# Mutations in a nanobody designed against a Balneolaceae acyl-CoA thioesterase

Target, an acyl-CoA thioesterase from Balneolaceae: MGYVYNGRYLEYFEAARTEMIRSYGLSYRNMEDEGIMLPVINAELEYKSPVFYDEEINIKVLLYEVPVARLVTYYKVVANERQKLCVEGKVVLCFMDEETRRPIRAPKFFLDSIPNFSK

Starting nanobody, numbered sequentially along the chain: QVQLVETGGGLVQAGGSLRLSCAASGRISSPTIMAWFRQAPGTEREFVALISYLGRAEYADSVKGRFVISRDNDKNMAYLQMNSLKSEDTAIYYCGAITYFLSGGRYEADAYDYWGQGTQVTVSS

The two are predicted to dock like this:
């Protein structure tokens, strides 16, 4: 019986994060056009239950902290039919100037677009 | 913590209209998804309509074309305009909210962490 390999969860998180950003009217492409990179600098995973190779999953992406230079994202992987929490994750990204490669503050247009971060 | 308060329920004759409102308040300004579910006595809570943050709406087949969901993010409100009401629409209507992004399963009541107390809609024949 095959289980999902550990490295696949980071790919799933990236896809879900990309979809989330797009759901607010943003995109990584638009940020790159503004000269802003958002690389991953840290990831943590906790495996609570295996996910079977052919099993359908839903991914929750949660945001809590308002970013200064770092965007902290949290993930829950739920096996759809079993309704079971299988994996928890945390991925930290850093806003960076593309040319200087130095950290920058989260841009205002990013903060204003995401409900969890706007006033 | 998000608090949801429904208003606008009542008694209406078949063919009539009602507008339900859901006010969201609390720590965050606007939920990612706001939705309406309903429950008649002896039935399971069923999905009625949802609306995304950018205003994309989805409807249960049973209400499509008769109900219109909308939201006002500045006021933290969601609305359900119910037209051409039928006796089968009689139920307690619950406002639900999701404050996280979910890749699927948003038609399921279990996906919603925040609920209002409900408002009764009664459609008389």
């Amino acid at each position: 019986m095959g289980y999902v390999y550990n490295g696949r969860y980071l790919e799933y998180f990236e896809a879900a994060r990309t979809e989330m950003i797009r759901s607010y009217g943003l995109s990584y492409r638009n940020m790159e056009d503004e000269g802003i990179m958002l690389p991953v600098i840290n990831a943590e995973l906790e495996y609570k239950s295996p996910v079977f190779y052919d099993e359908e999953i839903n991914i929750k992406v949660l945001l809590y902290e308002v970013p200064v230079a770092r965007l902290v994202t949290y993930y829950k992987v739920v096996a759809n039919e079993r309704q079971k929490l299988c994996v928890e994750g945390k991925v930290v990204l850093c806003f960076m100037d593309e040319e200087t490669r130095r950290p920058i503050r989260a841009p205002k247009f990013f903060l204003d677009s995401i409900p969890n971060f706007s006033k | 913590q998000v608090q949801l308060v429904e208003t606008g329920g009542g008694l209406v004759q078949a063919g009539g209209s009602l507008r339900l409102s859901c006010a969201a308040s609390g720590r965050i300004s606007s939920p990612t998804i706001m939705a309406w579910f309903r429950q008649a006595p002896g039935t399971e809570r069923e999905f009625v309509a949802l609306i995304s943050y950018l205003g994309r709406a989805e409807y249960a087949d049973s209400v499509k074309g008769r109900f219109v969901i909308s939201r006002d993010n500045d006021k933290n409100m969601a609305y359900l305009q119910m037209n051409s009401l039928k006796s089968e629409d009689t139920a307690i209507y619950y406002c639900g909210a999701i404050t996280y992004f979910l890749s699927g399963g948003r038609y399921e009541a279990d996906a919603y962490d925040y609920w209002g107390q409900g408002t009764q809609v009664t459609v008389s024949s």

All structures and effects on binding described here were computed; none was measured experimentally.

1. Y100L with F101K made predicted binding far weaker. In the parent's CDR3, Tyr100 lay against target Lys60 and Leu62, while Phe101 packed on Glu19, Met20, Ser23 and Val61 and shared a backbone hydrogen bond with Val61. The mutant could not be placed reliably. Losing the rings may have been costly, but the two effects could not be separated.

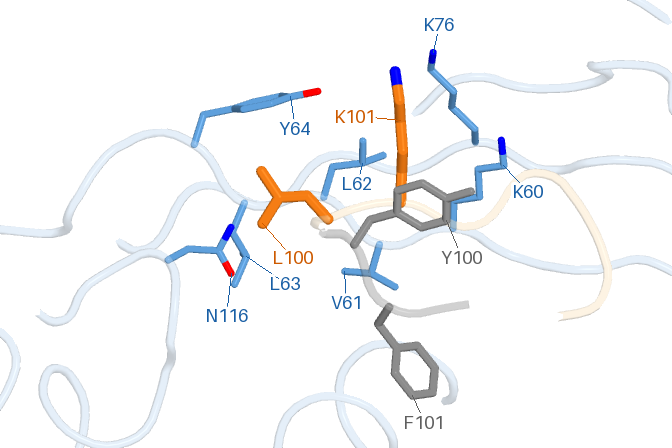
Y100L and F101K overlaid on the parent's pose near target Lys60, Val61 and Leu62, with old side chains gray, new ones orange and target residues blue. In every panel, a dashed line is a polar contact in that particular model; the text follows the consensus of the predictions, so the two can differ.

2. Combining T32G and G104E weakened the modelled interaction. Thr32 in CDR1 had packed against target Tyr24 and hydrogen-bonded to it, whereas Gly104 in CDR3 only grazed target Asn58. Glycine lacks threonine's side chain and glutamate adds bulk and charge, so either could have been responsible. No dependable pose emerged.

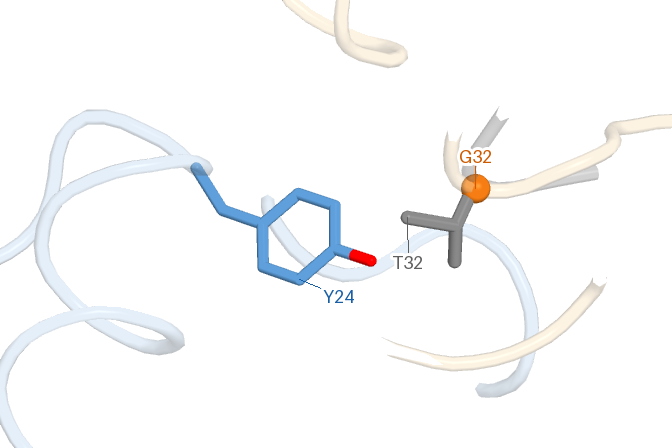
T32G beside target Tyr24.

3. Y100E was predicted to destabilize the complex, and the mutant's position on the target was uncertain. Glutamate might have paired with target Lys60, but it was probably a poor substitute for a ring covering Leu62 and the aliphatic part of that lysine.

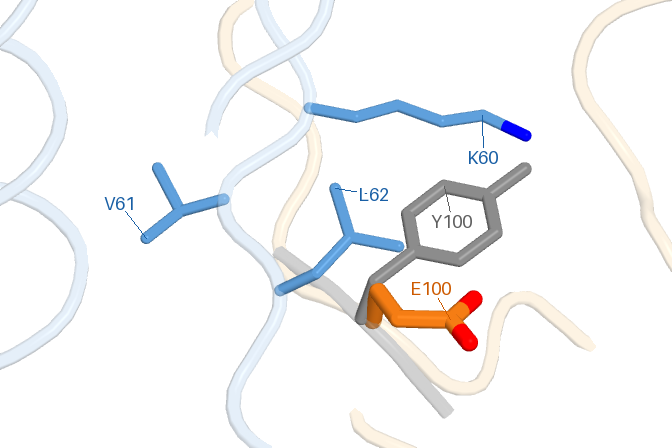
Y100E with target Lys60, Val61 and Leu62.

4. With A111N, predicted binding was stronger, and this mutant became the parent. Ala111 in CDR3 had made no consistent contact; the longer, polar asparagine just reached target Asn58 and Gln83. Nanobody Ser103 also gained packing on target Ile59, hinting that the loop sat more closely.

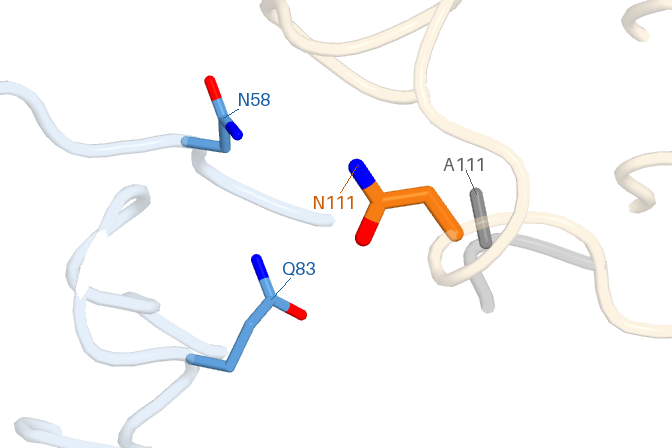
A111N with target Asn58 and Gln83.

5. F101M was predicted to destabilize the complex greatly. Phe101 had sat between a target helix (Glu19, Met20, Ser23) and a strand (Val61), and with methionine no convincing pose was found. Since methionine is also hydrophobic, the site apparently needed the breadth and rigidity of the ring.

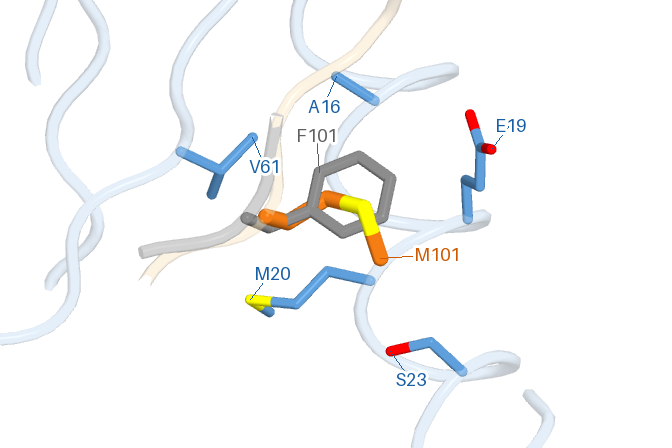
F101M among target Ala16, Glu19, Met20, Ser23 and Val61.

6. The modelled interaction became weaker with Y53S. Tyr53 in CDR2 had rested on target Tyr24 and Pro115, but serine only brushed Ser23 and Tyr24. Nanobody Phe101 also lost its packing on target Ser23. New contacts from Tyr100 to target Lys60 and from Asp110 to target Gln83 seemingly did not compensate.

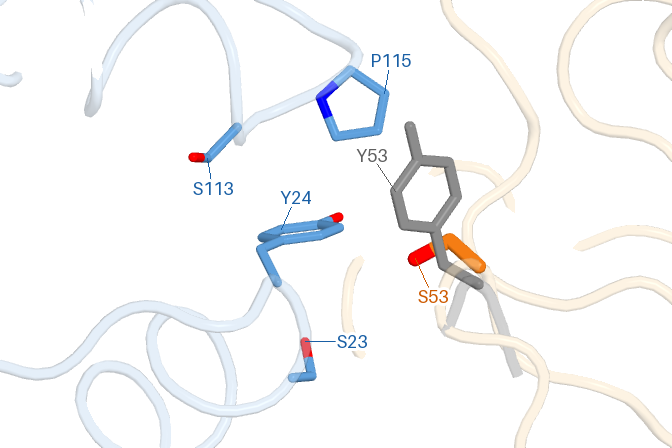
Y53S with target Ser23, Tyr24, Ser113 and Pro115.

7. Y53D likewise gave weaker predicted binding. Aspartate still packed on target Tyr24 and Pro115 and added a hydrogen bond to Tyr24, while nanobody Tyr100 gained one to target Lys60. However, nanobody Thr32 lost its bond to Tyr24, and Leu54 and Phe101 no longer packed on target Ser23. Both substitutions suggested that a large ring suited this patch better than a small polar group.

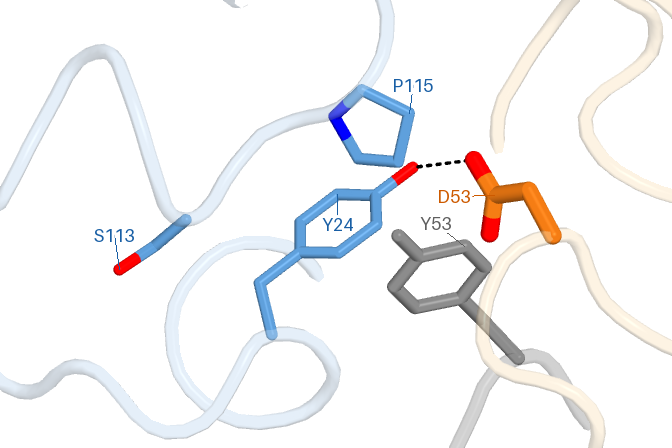
Y53D with target Tyr24, Ser113 and Pro115.

8. Y100R sharply weakened the modelled interaction and left no trustworthy pose. Arginine may have been repelled by target Lys60, but glutamate had also been unfavorable here. The likelier common cause was loss of tyrosine's packing across Lys60 and Leu62.

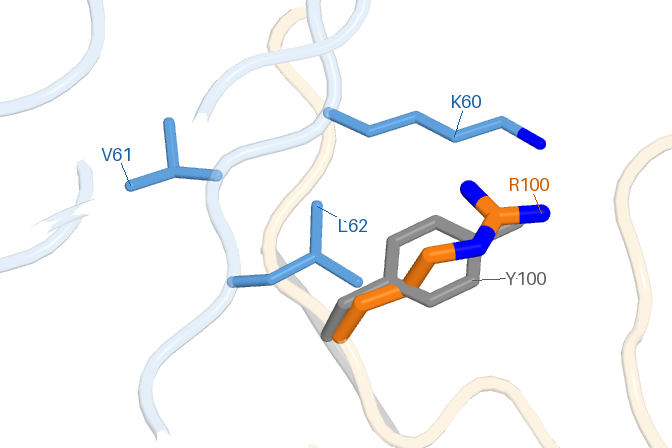
Y100R overlaid on the parent's pose at target Lys60, Val61 and Leu62.

9. Predicted binding was much weaker for S30I with I98Q. Ser30 in CDR1 had scarcely reached target Pro115, and Ile98 in CDR3 had no persistent contact, so the parent's contacts did not explain the result. The mutant had no reliable pose. Ile98 might have supported the loop internally, but its mutation was not tested alone.

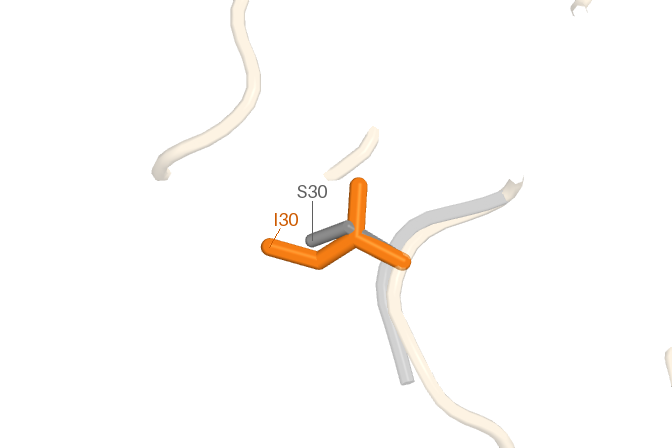
S30I, with no target residue near enough to be drawn.

10. S103F was predicted to stabilize the complex and was carried forward. Serine had contacted only target Ile59. Phenylalanine gave up the side-chain hydrogen bond but kept the backbone one, and packed on Ala15, Ala16, Glu19 and Ile59, probably filling space between helix and strand. Nanobody Leu102 gained packing on target Asn58, and Asp110 and Asn111 engaged target Gln83, although Thr32 lost its hydrogen bond to target Tyr24.

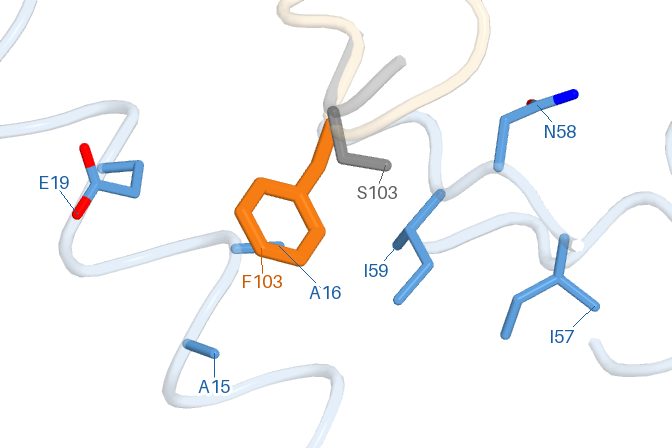
S103F with target Ala15, Ala16, Glu19 and Ile59.

11. T32I weakened predicted binding. Isoleucine packed on target Tyr24, which threonine only skimmed in this parent, so the contacts offered no clear explanation. The small hydroxyl-bearing side chain, which had hydrogen-bonded to Tyr24 in earlier models, may simply have fitted better.

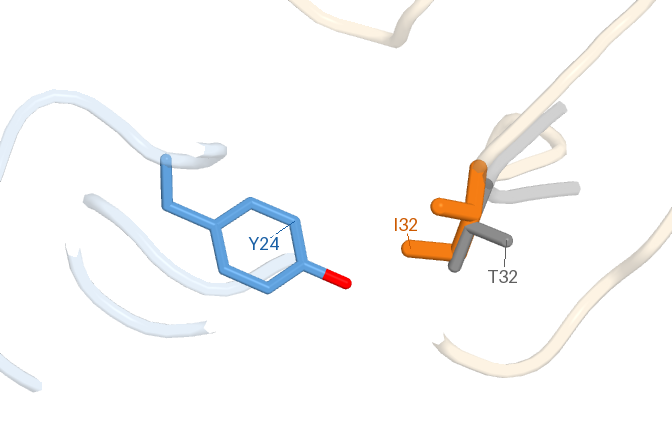
T32I beside target Tyr24.

12. The reversion N111A made the modelled interaction much weaker. In this parent, Asn111 hydrogen-bonded to target Asn58 and Gln83, which alanine could not do, and a new backbone bond from nanobody Gly105 to Asn58 did not offset the loss. This supported a role for the amide in securing CDR3.

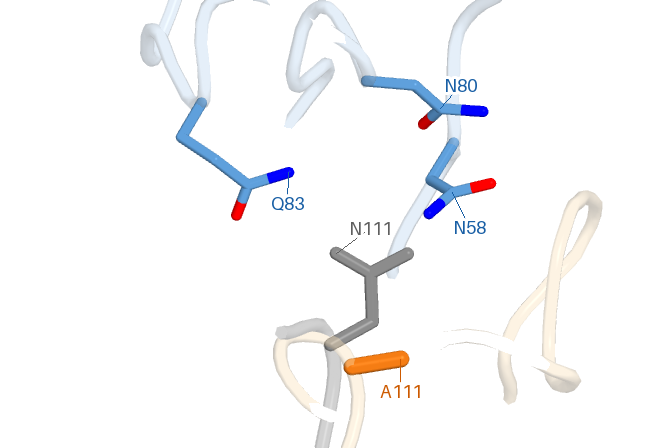
N111A with target Asn58, Asn80 and Gln83.

13. S30R left predicted binding essentially unchanged and was not adopted. Arginine, like serine, made only marginal contact with target Pro115, as might be expected at an exposed edge of the interface.

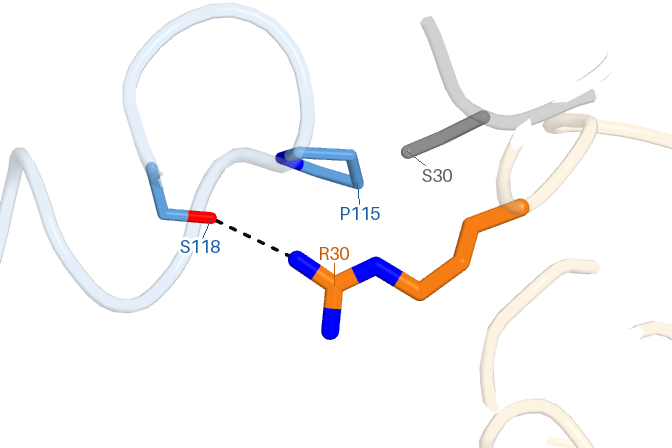
S30R near target Pro115 and Ser118.

14. The modelled interaction grew stronger with L54G, which gave the new parent. Leu54 in CDR2 had packed on target Ser23 and Tyr24; glycine instead formed a backbone hydrogen bond with Ser23. Nanobody Ser52 also began to pack on Ser23 and bond to its backbone, while Asp110 left target Gln83. Removing the side chain probably let CDR2 approach the end of the helix.

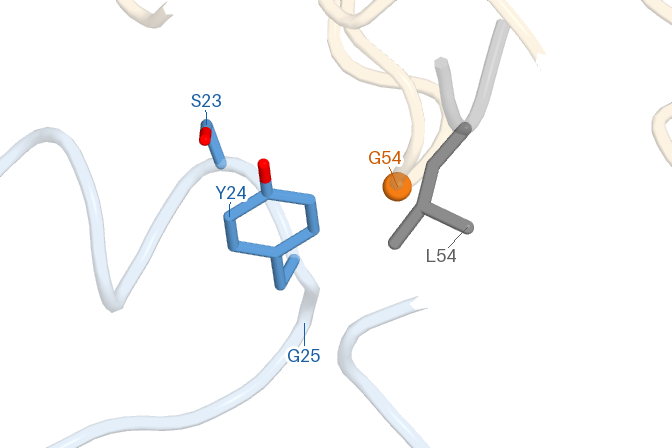
L54G with target Ser23, Tyr24 and Gly25.

15. Together, S30R and R56I strengthened predicted binding, and both were retained. Arg30 packed on target Pro115, where serine had made no regular contact. Ile56 in CDR2 packed on target Arg22, which Arg56 had only grazed. Relief of repulsion between the arginines was plausible, especially as S30R alone had been neutral, but that was in an earlier parent and R56I was never isolated.

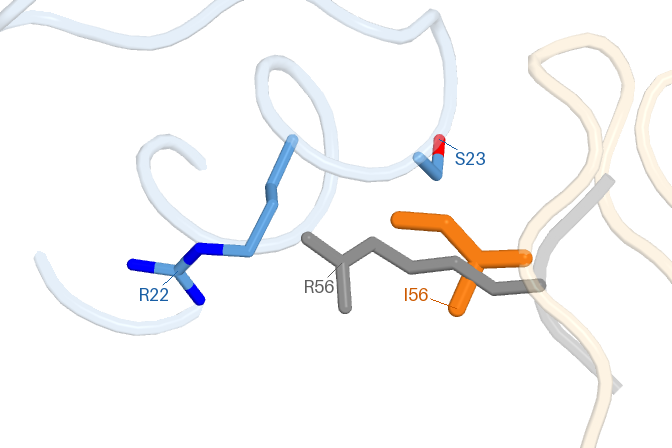
R56I with target Arg22 and Ser23.

16. Y100R with F101Y was predicted to destabilize the complex severely. No credible pose replaced the parent's packing of Tyr100 on target Lys60 and Leu62, and of Phe101 around Met20 and Val61. Y100R alone had already been very damaging, so the effect of an added hydroxyl at position 101 remained unknown.

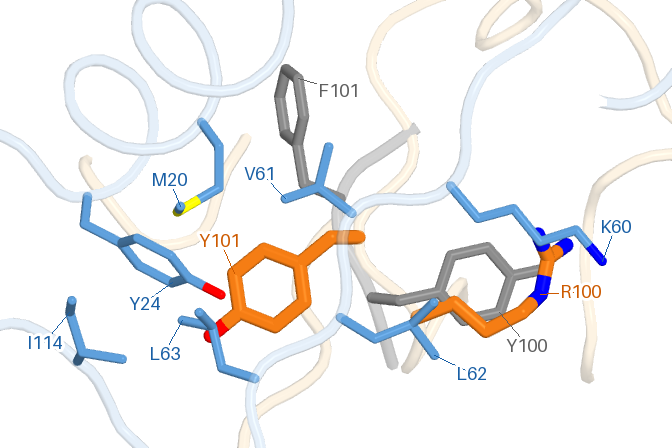
Y100R and F101Y overlaid on the parent's pose near target Met20, Tyr24, Lys60, Val61 and Leu62.

17. For F103H, predicted binding was about the same, and the parent was kept. Histidine preserved the packing on target Ala15, Ala16 and Ile59 and the backbone bond to Ile59, while exchanging packing on Glu19 for a hydrogen bond. The site appeared to accept either ring.

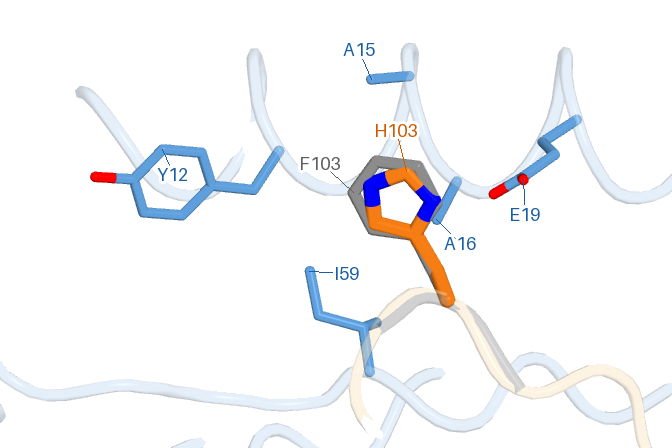
F103H with target Tyr12, Ala15, Ala16, Glu19 and Ile59.

The best design was mutant 15, which carried S30R, L54G, R56I, S103F and A111N. Its interface was modelled with confidence, and its predicted binding was far stronger than that of the starting nanobody.

Final sequence: QVQLVETGGGLVQAGGSLRLSCAASGRISRPTIMAWFRQAPGTEREFVALISYGGIAEYADSVKGRFVISRDNDKNMAYLQMNSLKSEDTAIYYCGAITYFLFGGRYEADNYDYWGQGTQVTVSS

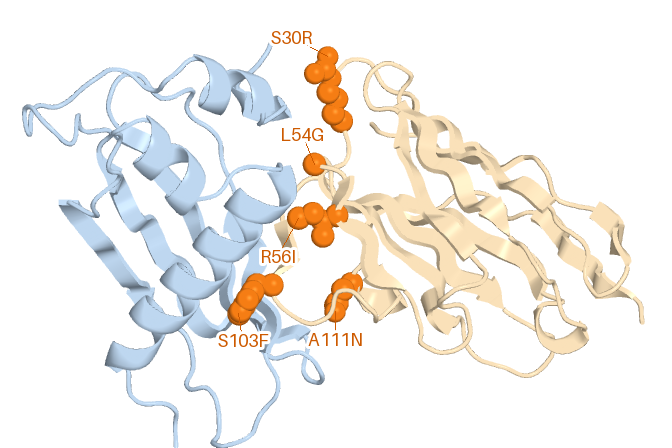
The final complex, with the target pale blue, the nanobody pale orange and side chains that differ from the start shown as orange spheres.

The predictions favored an aromatic CDR3 whose backbone paired with the target strand at Ile59 and Val61. Nanobody Tyr100 covered target Lys60 and Leu62, Phe101 lay against Glu19, Met20, Ser23 and Val61, and phenylalanine or histidine at position 103 reached Ala15 and Ala16. Asparagine was preferred to alanine at nanobody position 111, although its partners shifted: in the final model, both it and Glu108 hydrogen-bonded to target Asn80.

Around target Ser23, Tyr24 and Pro115, the models favored tyrosine at nanobody position 53, threonine at 32 and glycine at 54, which appeared to permit close backbone contact. Arg30 and Ile56 were favorable as a pair. The changes the predictions advised against were either charge at position 100, methionine at 101, small polar residues at 53, isoleucine at 32, leucine at 54 and loss of the amide at 111.